Researcher: The target is a cupin domain-containing protein from Reichenbachiellaceae: MEVIRSIKSELIDSNRPIAKAIHKTDCGSTMCIGFNREMKLNEHVTHKPTTLLVLYGSIIYSEKAKTLQLDQLDQYKIPISMPHTVEAREDSMILLMQG

The starting nanobody, numbered sequentially like the target, is: QVQLVETGGGLVQAGGSLRLSCAASGRTFDIYAMAWFRQAPGTEREFVALITDRGSTNYADSVKGRFVISRDNDKNMAYLQMNSLKSEDTAIYYCGASEFIIDDGGDNEDLYPYWGQGTQVTVSS

The two are predicted to dock like this:
């Protein structure tokens, strides 16, 4: 139901990004991650095919030798095992769809 | 940034116990959610247990009632007490850490940017 609204409420007092599952099955999952402006995800990898979708806001996605600004409704397929970072340029909400 | 080192693995008989330790170095251990995952040959890394920065815990169904996760912020340590061990518990155990505030979905390994190198646990019958 209200995962996105719950994250927005929790972000008011948060100094760190907030992650919640929206949907999970045996075959895949969708995670929602909320950011206040300038919050970031430090370098990490994904181990499953992952599509990042920006619900609102704007983020800077960086991987080796590639930096992208992803705005509302932009998508990007994150390569498996590729080290990457994400930084919010403004308050932002993203989905990570895996499966 | 945090570096993690697991210790305490080994060979144990079914029904026995082991305690795994995860030593963290670097700053701000207090803010990390700490987790244990495990991986048997030919399988994906599997969630075992999570302890949040505020001390709330969550466990995979397969280990509930047998394993206890804990933390000691003064020593920058996370622990996994493993009791009533079964052969199915044989795996390499990895400690992970995350800056996210995790409310749900902490069993997703992709929420953890920092990992140790793992410690082997082998349960013989």
């Amino acid at each position: 139901m209200e995962v996105i609204r719950s994250i927005k409420s929790e972000l008011i007092d948060s100094n760190r990004p907030i992650a919640k599952a929206i949907h999970k099955t045996d075959c895949g999952s969708t995670m929602c991650i909320g950011f206040n402006r300038e919050m970031k995800l430090n370098e990490h990898v994904t181990h499953k095919p992952t599509t990042l979708l920006v619900l609102y806001g704007s983020i800077i996605y960086s991987e080796k030798a590639k930096t992208l600004q992803l705005d509302q409704l932009d998508q990007y397929k994150i390569p498996i095992s590729m080290p990457h970072t994400v930084e919010a340029r403004e308050d932002s909400m993203i989905l990570l769809m895996q499966g | 940034q945090v570096q993690l080192v697991e210790t305490g693995g080994g060979l144990v008989q079914a029904g026995g116990s082991l305690r795994l330790s995860c030593a963290a170095s670097g700053r701000t251990f207090d803010i990390y959610a700490m987790a244990w995952f495990r991986q048997a040959p030919g399988t994906e890394r599997e969630f075992v247990a999570l302890i949040t920065d505020r001390g709330s815990t969550n466990y995979a169904d397969s280990v509930k009632g047998r394993f206890v996760i804990s933390r000691d912020n003064d020593k920058n340590m996370a622990y996994l007490q493993m009791n009533s061990l079964k052969s199915e518990d044989t795996a390499i155990y990895y400690c992970g850490a995350s800056e996210f505030i995790i409310d749900d979905g902490g069993d997703n390994e992709d929420l953890y940017p920092y990992w140790g190198q793992g410690t082997q646990v082998t349960v013989s019958s």

Modeller: Every structure and binding effect here is computed, not measured.

Researcher: Would swapping the nanobody's glutamate 99 to serine and aspartate 110 to leucine make a stronger or weaker candidate?

Modeller: Much weaker, the predictions suggest. In the baseline's CDR3 loop, Glu99 hydrogen-bonds to target Asn42, and Asp110 to target His47 and Gln98. Leucine's side chain cannot make such bonds, but the candidate has no reliable pose, so the cause is uncertain.

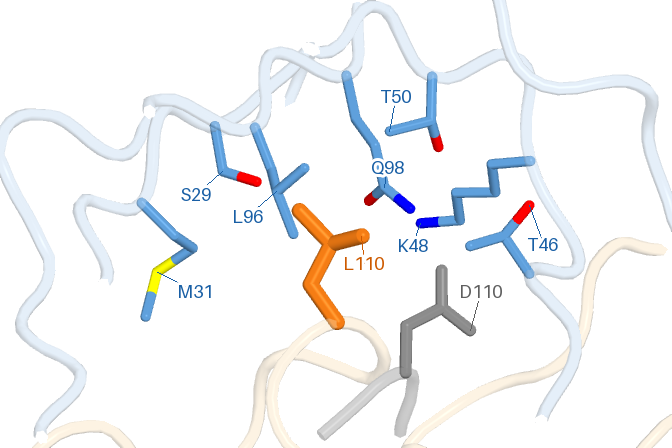
Aspartate 110 to leucine near target Thr46, Lys48 and Gln98, with the old side chain gray, the new orange and target residues blue. Here and below, any dashes link polar atoms that lie close in one sampled model; some don't hold up in repeat predictions, and the text doesn't count them.

Researcher: Is aspartate 53 to glutamate, with asparagine 58 to aspartate, predicted to bind more strongly?

Modeller: Yes, it appears to, and it becomes the baseline. Both sit in CDR2. Glu53 keeps the salt bridge to target Arg16, perhaps reaching it more comfortably, while position 58 makes no lasting contact before or after. Binder Asp103 also gains a backbone bond to target Ala19. Neither swap can take sole credit.

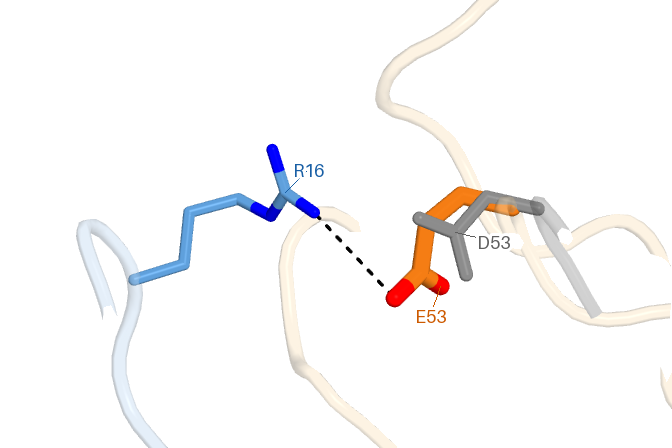
Aspartate 53 to glutamate beside target Arg16.

Researcher: Suppose we swap aspartate 104 to arginine and asparagine 108 to lysine. Is that an upgrade?

Modeller: No, a large predicted downgrade. In the baseline, Asp104 pairs backbones with target Ala21, and Asn108 hydrogen-bonds to target Gln98. The candidate finds no dependable placement. Added positive charge may be unwelcome near the target's Lys20 and Lys24.

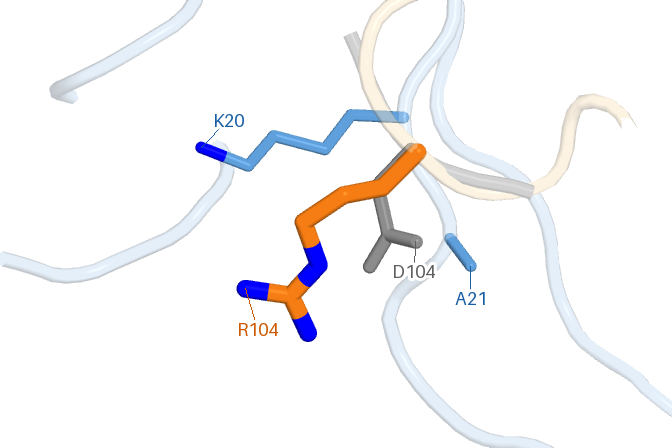
Aspartate 104 to arginine, overlaid on the earlier design's pose, near target Lys20 and Ala21.

Researcher: Would proline 113 to arginine be stronger or weaker?

Modeller: Stronger in the model, so we carry it forward. Pro113, late in CDR3, touches only target His44. Arginine lies along the target's Asn42, Glu43 and His44 and hydrogen-bonds to the Glu43 backbone, while binder Phe100 also reaches His44. The broader contact may help, as may shedding proline's rigidity.

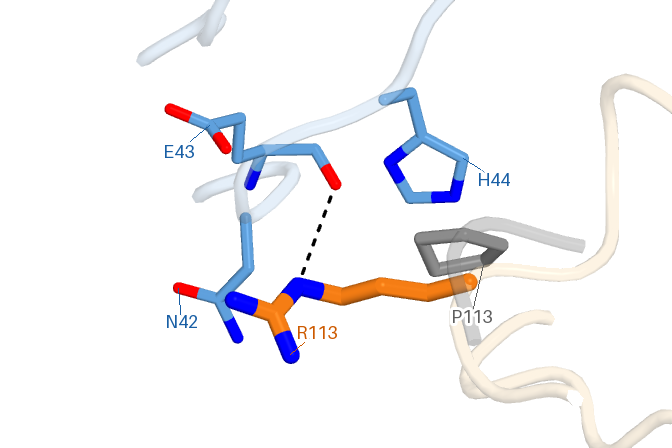
Proline 113 to arginine beside target Asn42, Glu43 and His44.

Researcher: Does isoleucine 101 to phenylalanine raise the predicted affinity?

Modeller: No, it appears to lower it sharply. Both versions of this CDR3 residue rest against target Arg16 and Ile18 and pair backbones with target Pro17 and Ala19, so the contacts don't explain the drop. Possibly the ring fits poorly, or isoleucine's branched shape better supports an extended strand.

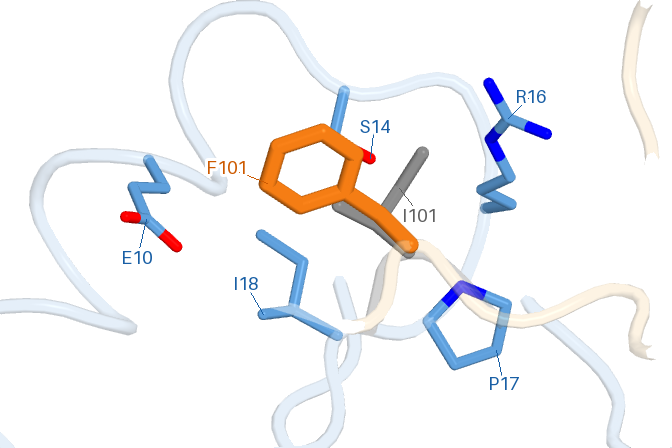
Isoleucine 101 to phenylalanine near target Arg16, Pro17 and Ile18.

Researcher: And would isoleucine 101 to alanine be an upgrade?

Modeller: No, a predicted downgrade, though milder than phenylalanine. Alanine keeps the backbone bonds and touches target Ile18, but loses target Arg16. I infer that this spot favors a medium, branched hydrophobic side chain, so Ile101 stays.

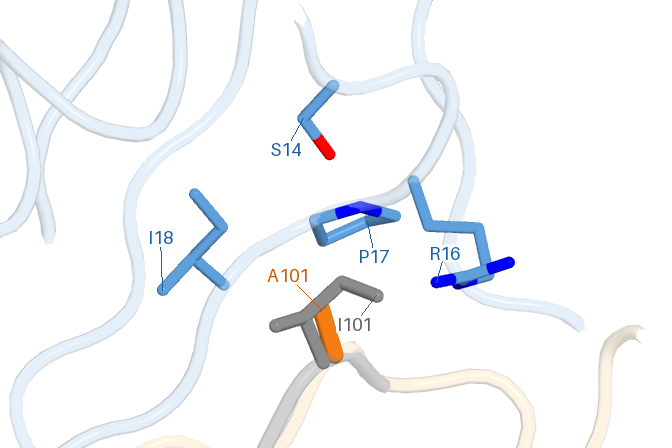
Isoleucine 101 to alanine near target Arg16 and Ile18.

Researcher: Would aspartate 110 to glutamate with leucine 111 to tryptophan be stronger or weaker?

Modeller: Far weaker, as modelled, with no trustworthy pose. Baseline Asp110 bonds to target His47 and Gln98, and Leu111 nestles against target Ala19 and Met31. Both swaps add size, so crowding is plausible even with the charge preserved.

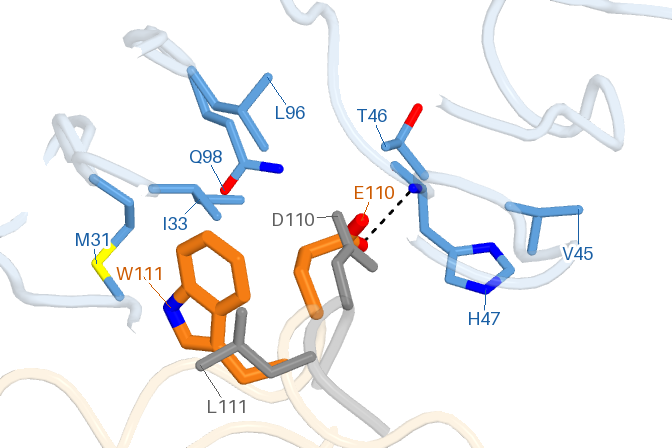
Aspartate 110 to glutamate and leucine 111 to tryptophan near target Met31, His47 and Gln98.

Researcher: Is glutamate 99 to asparagine, with phenylalanine 100 to leucine, expected to bind more strongly?

Modeller: No, it is expected to bind more weakly. Asn99 only grazes target Arg16 and Asn42, losing glutamate's hydrogen bond. Phe100 covers the target's Pro17, Ala19, Ile33, Leu41 and His44, whereas leucine keeps just Pro17 and Leu41. Binder Asp103 also loses its salt bridge to target Lys20. Either swap could be responsible.

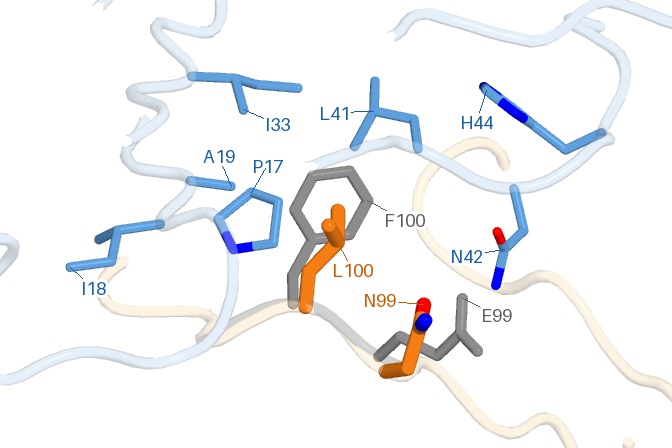
Phenylalanine 100 to leucine and glutamate 99 to asparagine near target Ile33, Leu41 and Asn42.

Researcher: Suppose we swap phenylalanine 100 to methionine and arginine 113 to alanine. An upgrade?

Modeller: Yes, a predicted upgrade, and the new baseline. The contacts don't readily explain it. Met100 keeps only target Ile33 and Leu41, Ala113 merely brushes target Glu43 and His44, and the Asp103 bridge to target Lys20 disappears. However, binder Asp110 now leans against target His47, and binder Tyr114 regains a hydrogen bond to target Asn42. Perhaps the loop settles better overall; arginine's extra contacts seem dispensable.

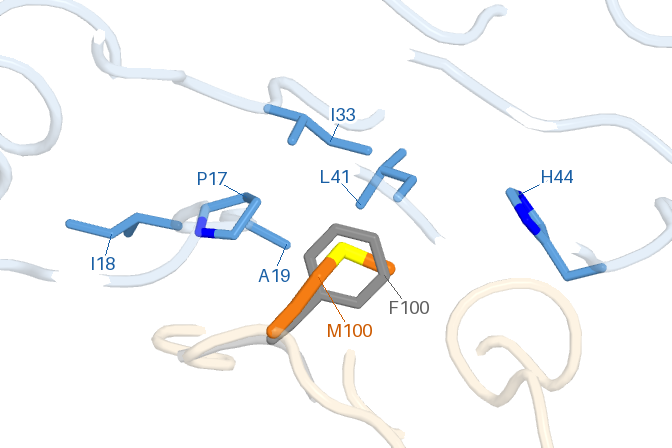
Phenylalanine 100 to methionine near target Ile33 and Leu41.

Researcher: Would aspartate 104 to proline with aspartate 110 to histidine be stronger or weaker?

Modeller: Much weaker, by prediction. Proline has no backbone NH to donate, and position 104 loses its hold on target Lys20 and Ala21. His110 trades the bonds to target His47 and Gln98 for bonds to target His44 and His84. The new contacts apparently don't compensate.

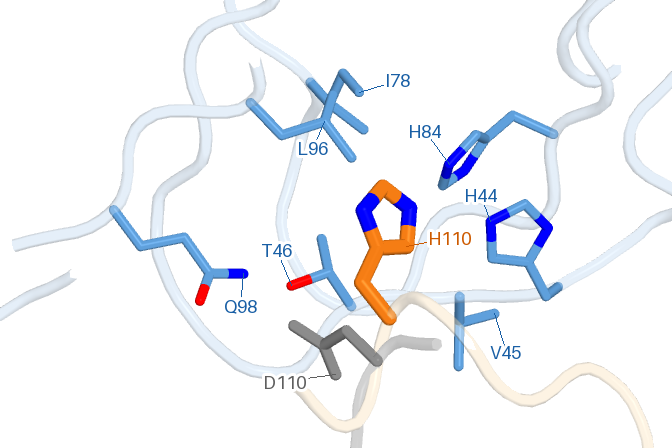
Aspartate 110 to histidine near target His44, Thr46 and His84.

Researcher: Do aspartate 104 to leucine and aspartate 110 to leucine strengthen predicted binding?

Modeller: No, they appear to weaken it greatly. Leu104 keeps the backbone bond to target Ala21 but loses the close fit there and at target Lys20. Leu110 touches target Leu96 and Gln98 without aspartate's hydrogen bonds, and binder Leu111 leaves target Ala19. Hydrophobic contact seems a poor substitute for that polar network.

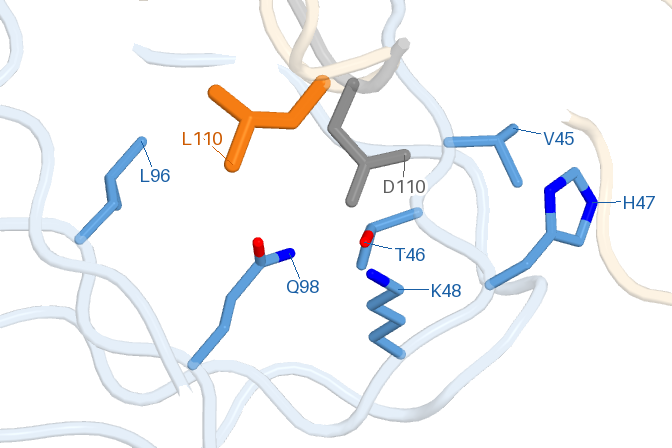
Aspartate 110 to leucine near target His47, Leu96 and Gln98.

Researcher: Would leucine 111 to tryptophan alone be an upgrade?

Modeller: No, a large computed downgrade. Tryptophan keeps target Met31 but exchanges target Ala19 for Leu96, while binder Met100 picks up Ala19. The ring is probably too bulky for leucine's niche. This swap could by itself account for the earlier loss alongside Glu110.

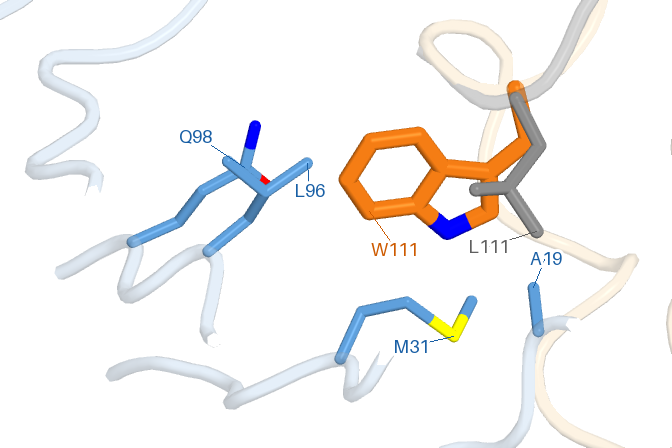
Leucine 111 to tryptophan near target Ala19, Met31 and Leu96.

Researcher: Would glutamate 53 to asparagine with aspartate 104 to serine be stronger or weaker?

Modeller: Neither; it is predicted to be about equivalent, so the baseline stands. Asn53 gives up the salt bridge and hardly reaches target Arg16, though binder Glu99 gains a backbone bond to that residue. Ser104 keeps the backbone pairing with target Ala21 and adds a side-chain bond there. Either both acids are dispensable, or gains offset losses.

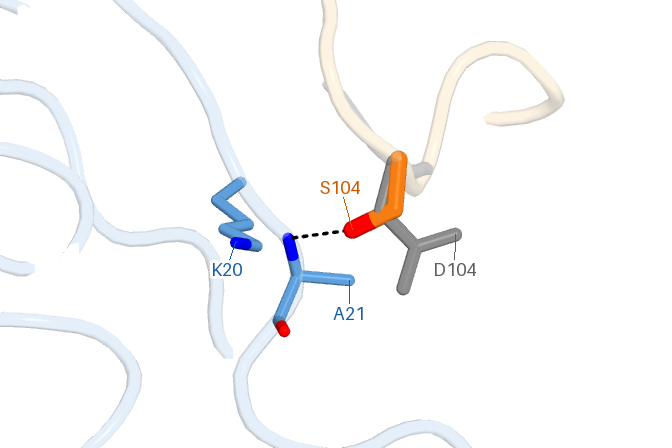
Aspartate 104 to serine beside target Lys20 and Ala21.

Researcher: Is aspartate 103 to tryptophan, with aspartate 104 to methionine, predicted to bind more strongly?

Modeller: No, it appears to bind far more weakly. Trp103 removes a like-charge pairing with target Glu10 and lies against the target's Ser6, Glu10 and Lys20. Both positions keep their backbone bonds, but Met104 sits less snugly at target Ala21, and binder Leu111 loses target Ala19. Bulk may displace the loop, and target Lys20 may favor acidic neighbors.

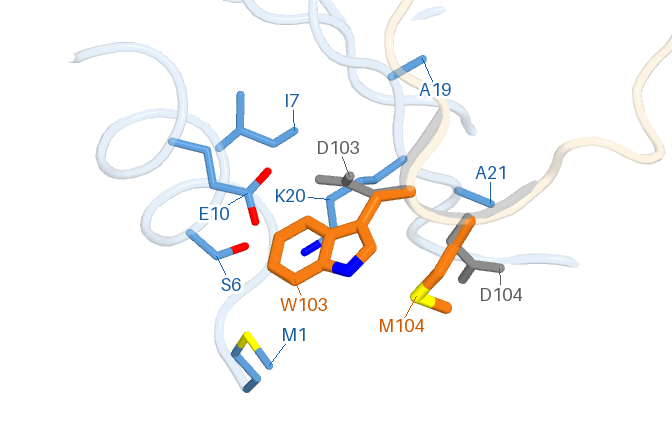
Aspartate 103 to tryptophan and aspartate 104 to methionine near target Glu10, Lys20 and Ala21.

Researcher: Suppose we swap aspartate 107 to serine and asparagine 108 to leucine. An upgrade?

Modeller: No, a steep predicted downgrade. Ser107 cannot keep the salt bridge to target Lys24. Leu108 touches target Ser29 and Met31 but forfeits the hydrogen bond to target Gln98, and binder Asp110 loses a bond to target His47. These polar links may hold this stretch of CDR3 in place.

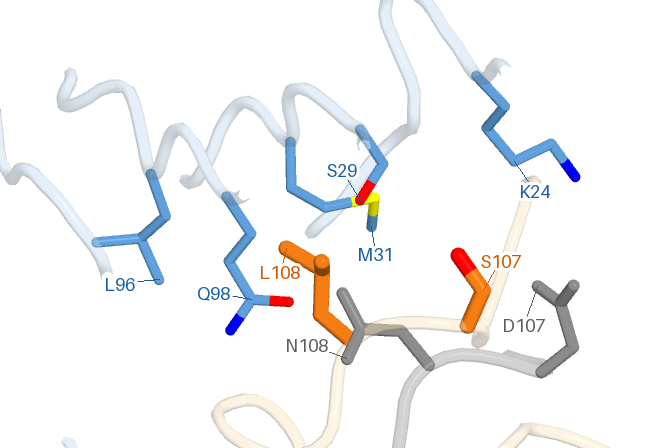
Asparagine 108 to leucine and aspartate 107 to serine near target Lys24, Met31 and Gln98.

Researcher: Would methionine 100 to tyrosine with aspartate 107 to lysine be stronger or weaker?

Modeller: Much weaker, the model suggests, and it yields no credible pose. Lysine puts positive charge where Asp107 pairs with target Lys24, while tyrosine brings a hydroxyl toward the hydrophobic target Ile33 and Leu41. Either could hurt, though ring size alone is an unlikely cause, since phenylalanine fits there.

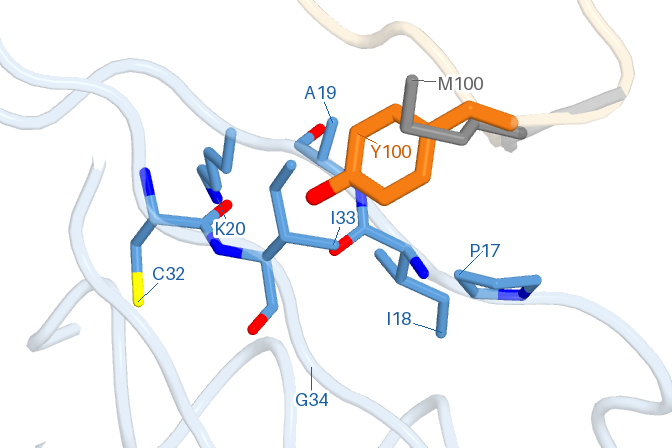
Methionine 100 to tyrosine, overlaid on the earlier design's pose, near target Pro17, Ala19 and Ile33.

Researcher: Which design comes out best overall?

Modeller: The one carrying Glu53, Asp58, Met100 and Ala113. It is predicted to bind far better than the start, with a confidently modelled interface: QVQLVETGGGLVQAGGSLRLSCAASGRTFDIYAMAWFRQAPGTEREFVALITERGSTDYADSVKGRFVISRDNDKNMAYLQMNSLKSEDTAIYYCGASEMIIDDGGDNEDLYAYWGQGTQVTVSS

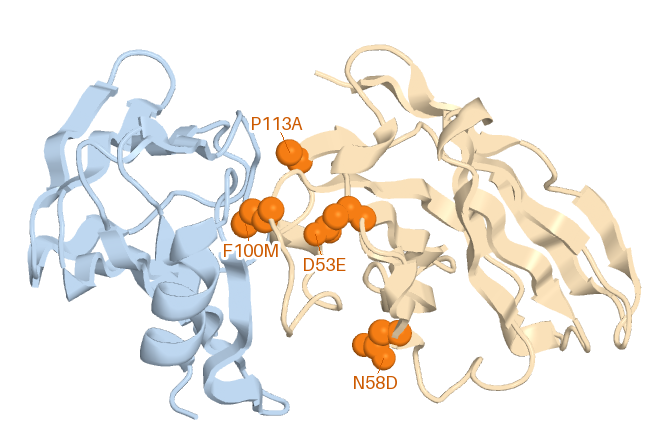
The final complex, with the target pale blue, the binder pale orange and side chains that differ from the start as orange spheres.

Researcher: What does this target want from a binder?

Modeller: The predictions favor a CDR3 whose residues 101, 103 and 104 pair backbones with the target at Pro17, Ala19 and Ala21. They favor moderately sized hydrophobic side chains: methionine at 100 against target Ile33 and Leu41, isoleucine at 101 against target Arg16 and Ile18, and leucine at 111 against target Ala19 and Met31.

Around these, they favor polar partners: Glu99 and Tyr114 for target Asn42, Asp103 near target Lys20, Asp107 for target Lys24, Asn108 for target Gln98, and Asp110 for target His47 and Gln98. Position 104 seems to suit a small polar residue, while 53 and 113 look more tolerant.

They disfavor large rings at 101 and 111, and shrinking 101 to alanine. With less certainty, since those swaps come in pairs, they also disfavor proline at 104, positive charge at 104, 107 or 108, and trading the loop's polar anchors for hydrophobic bulk.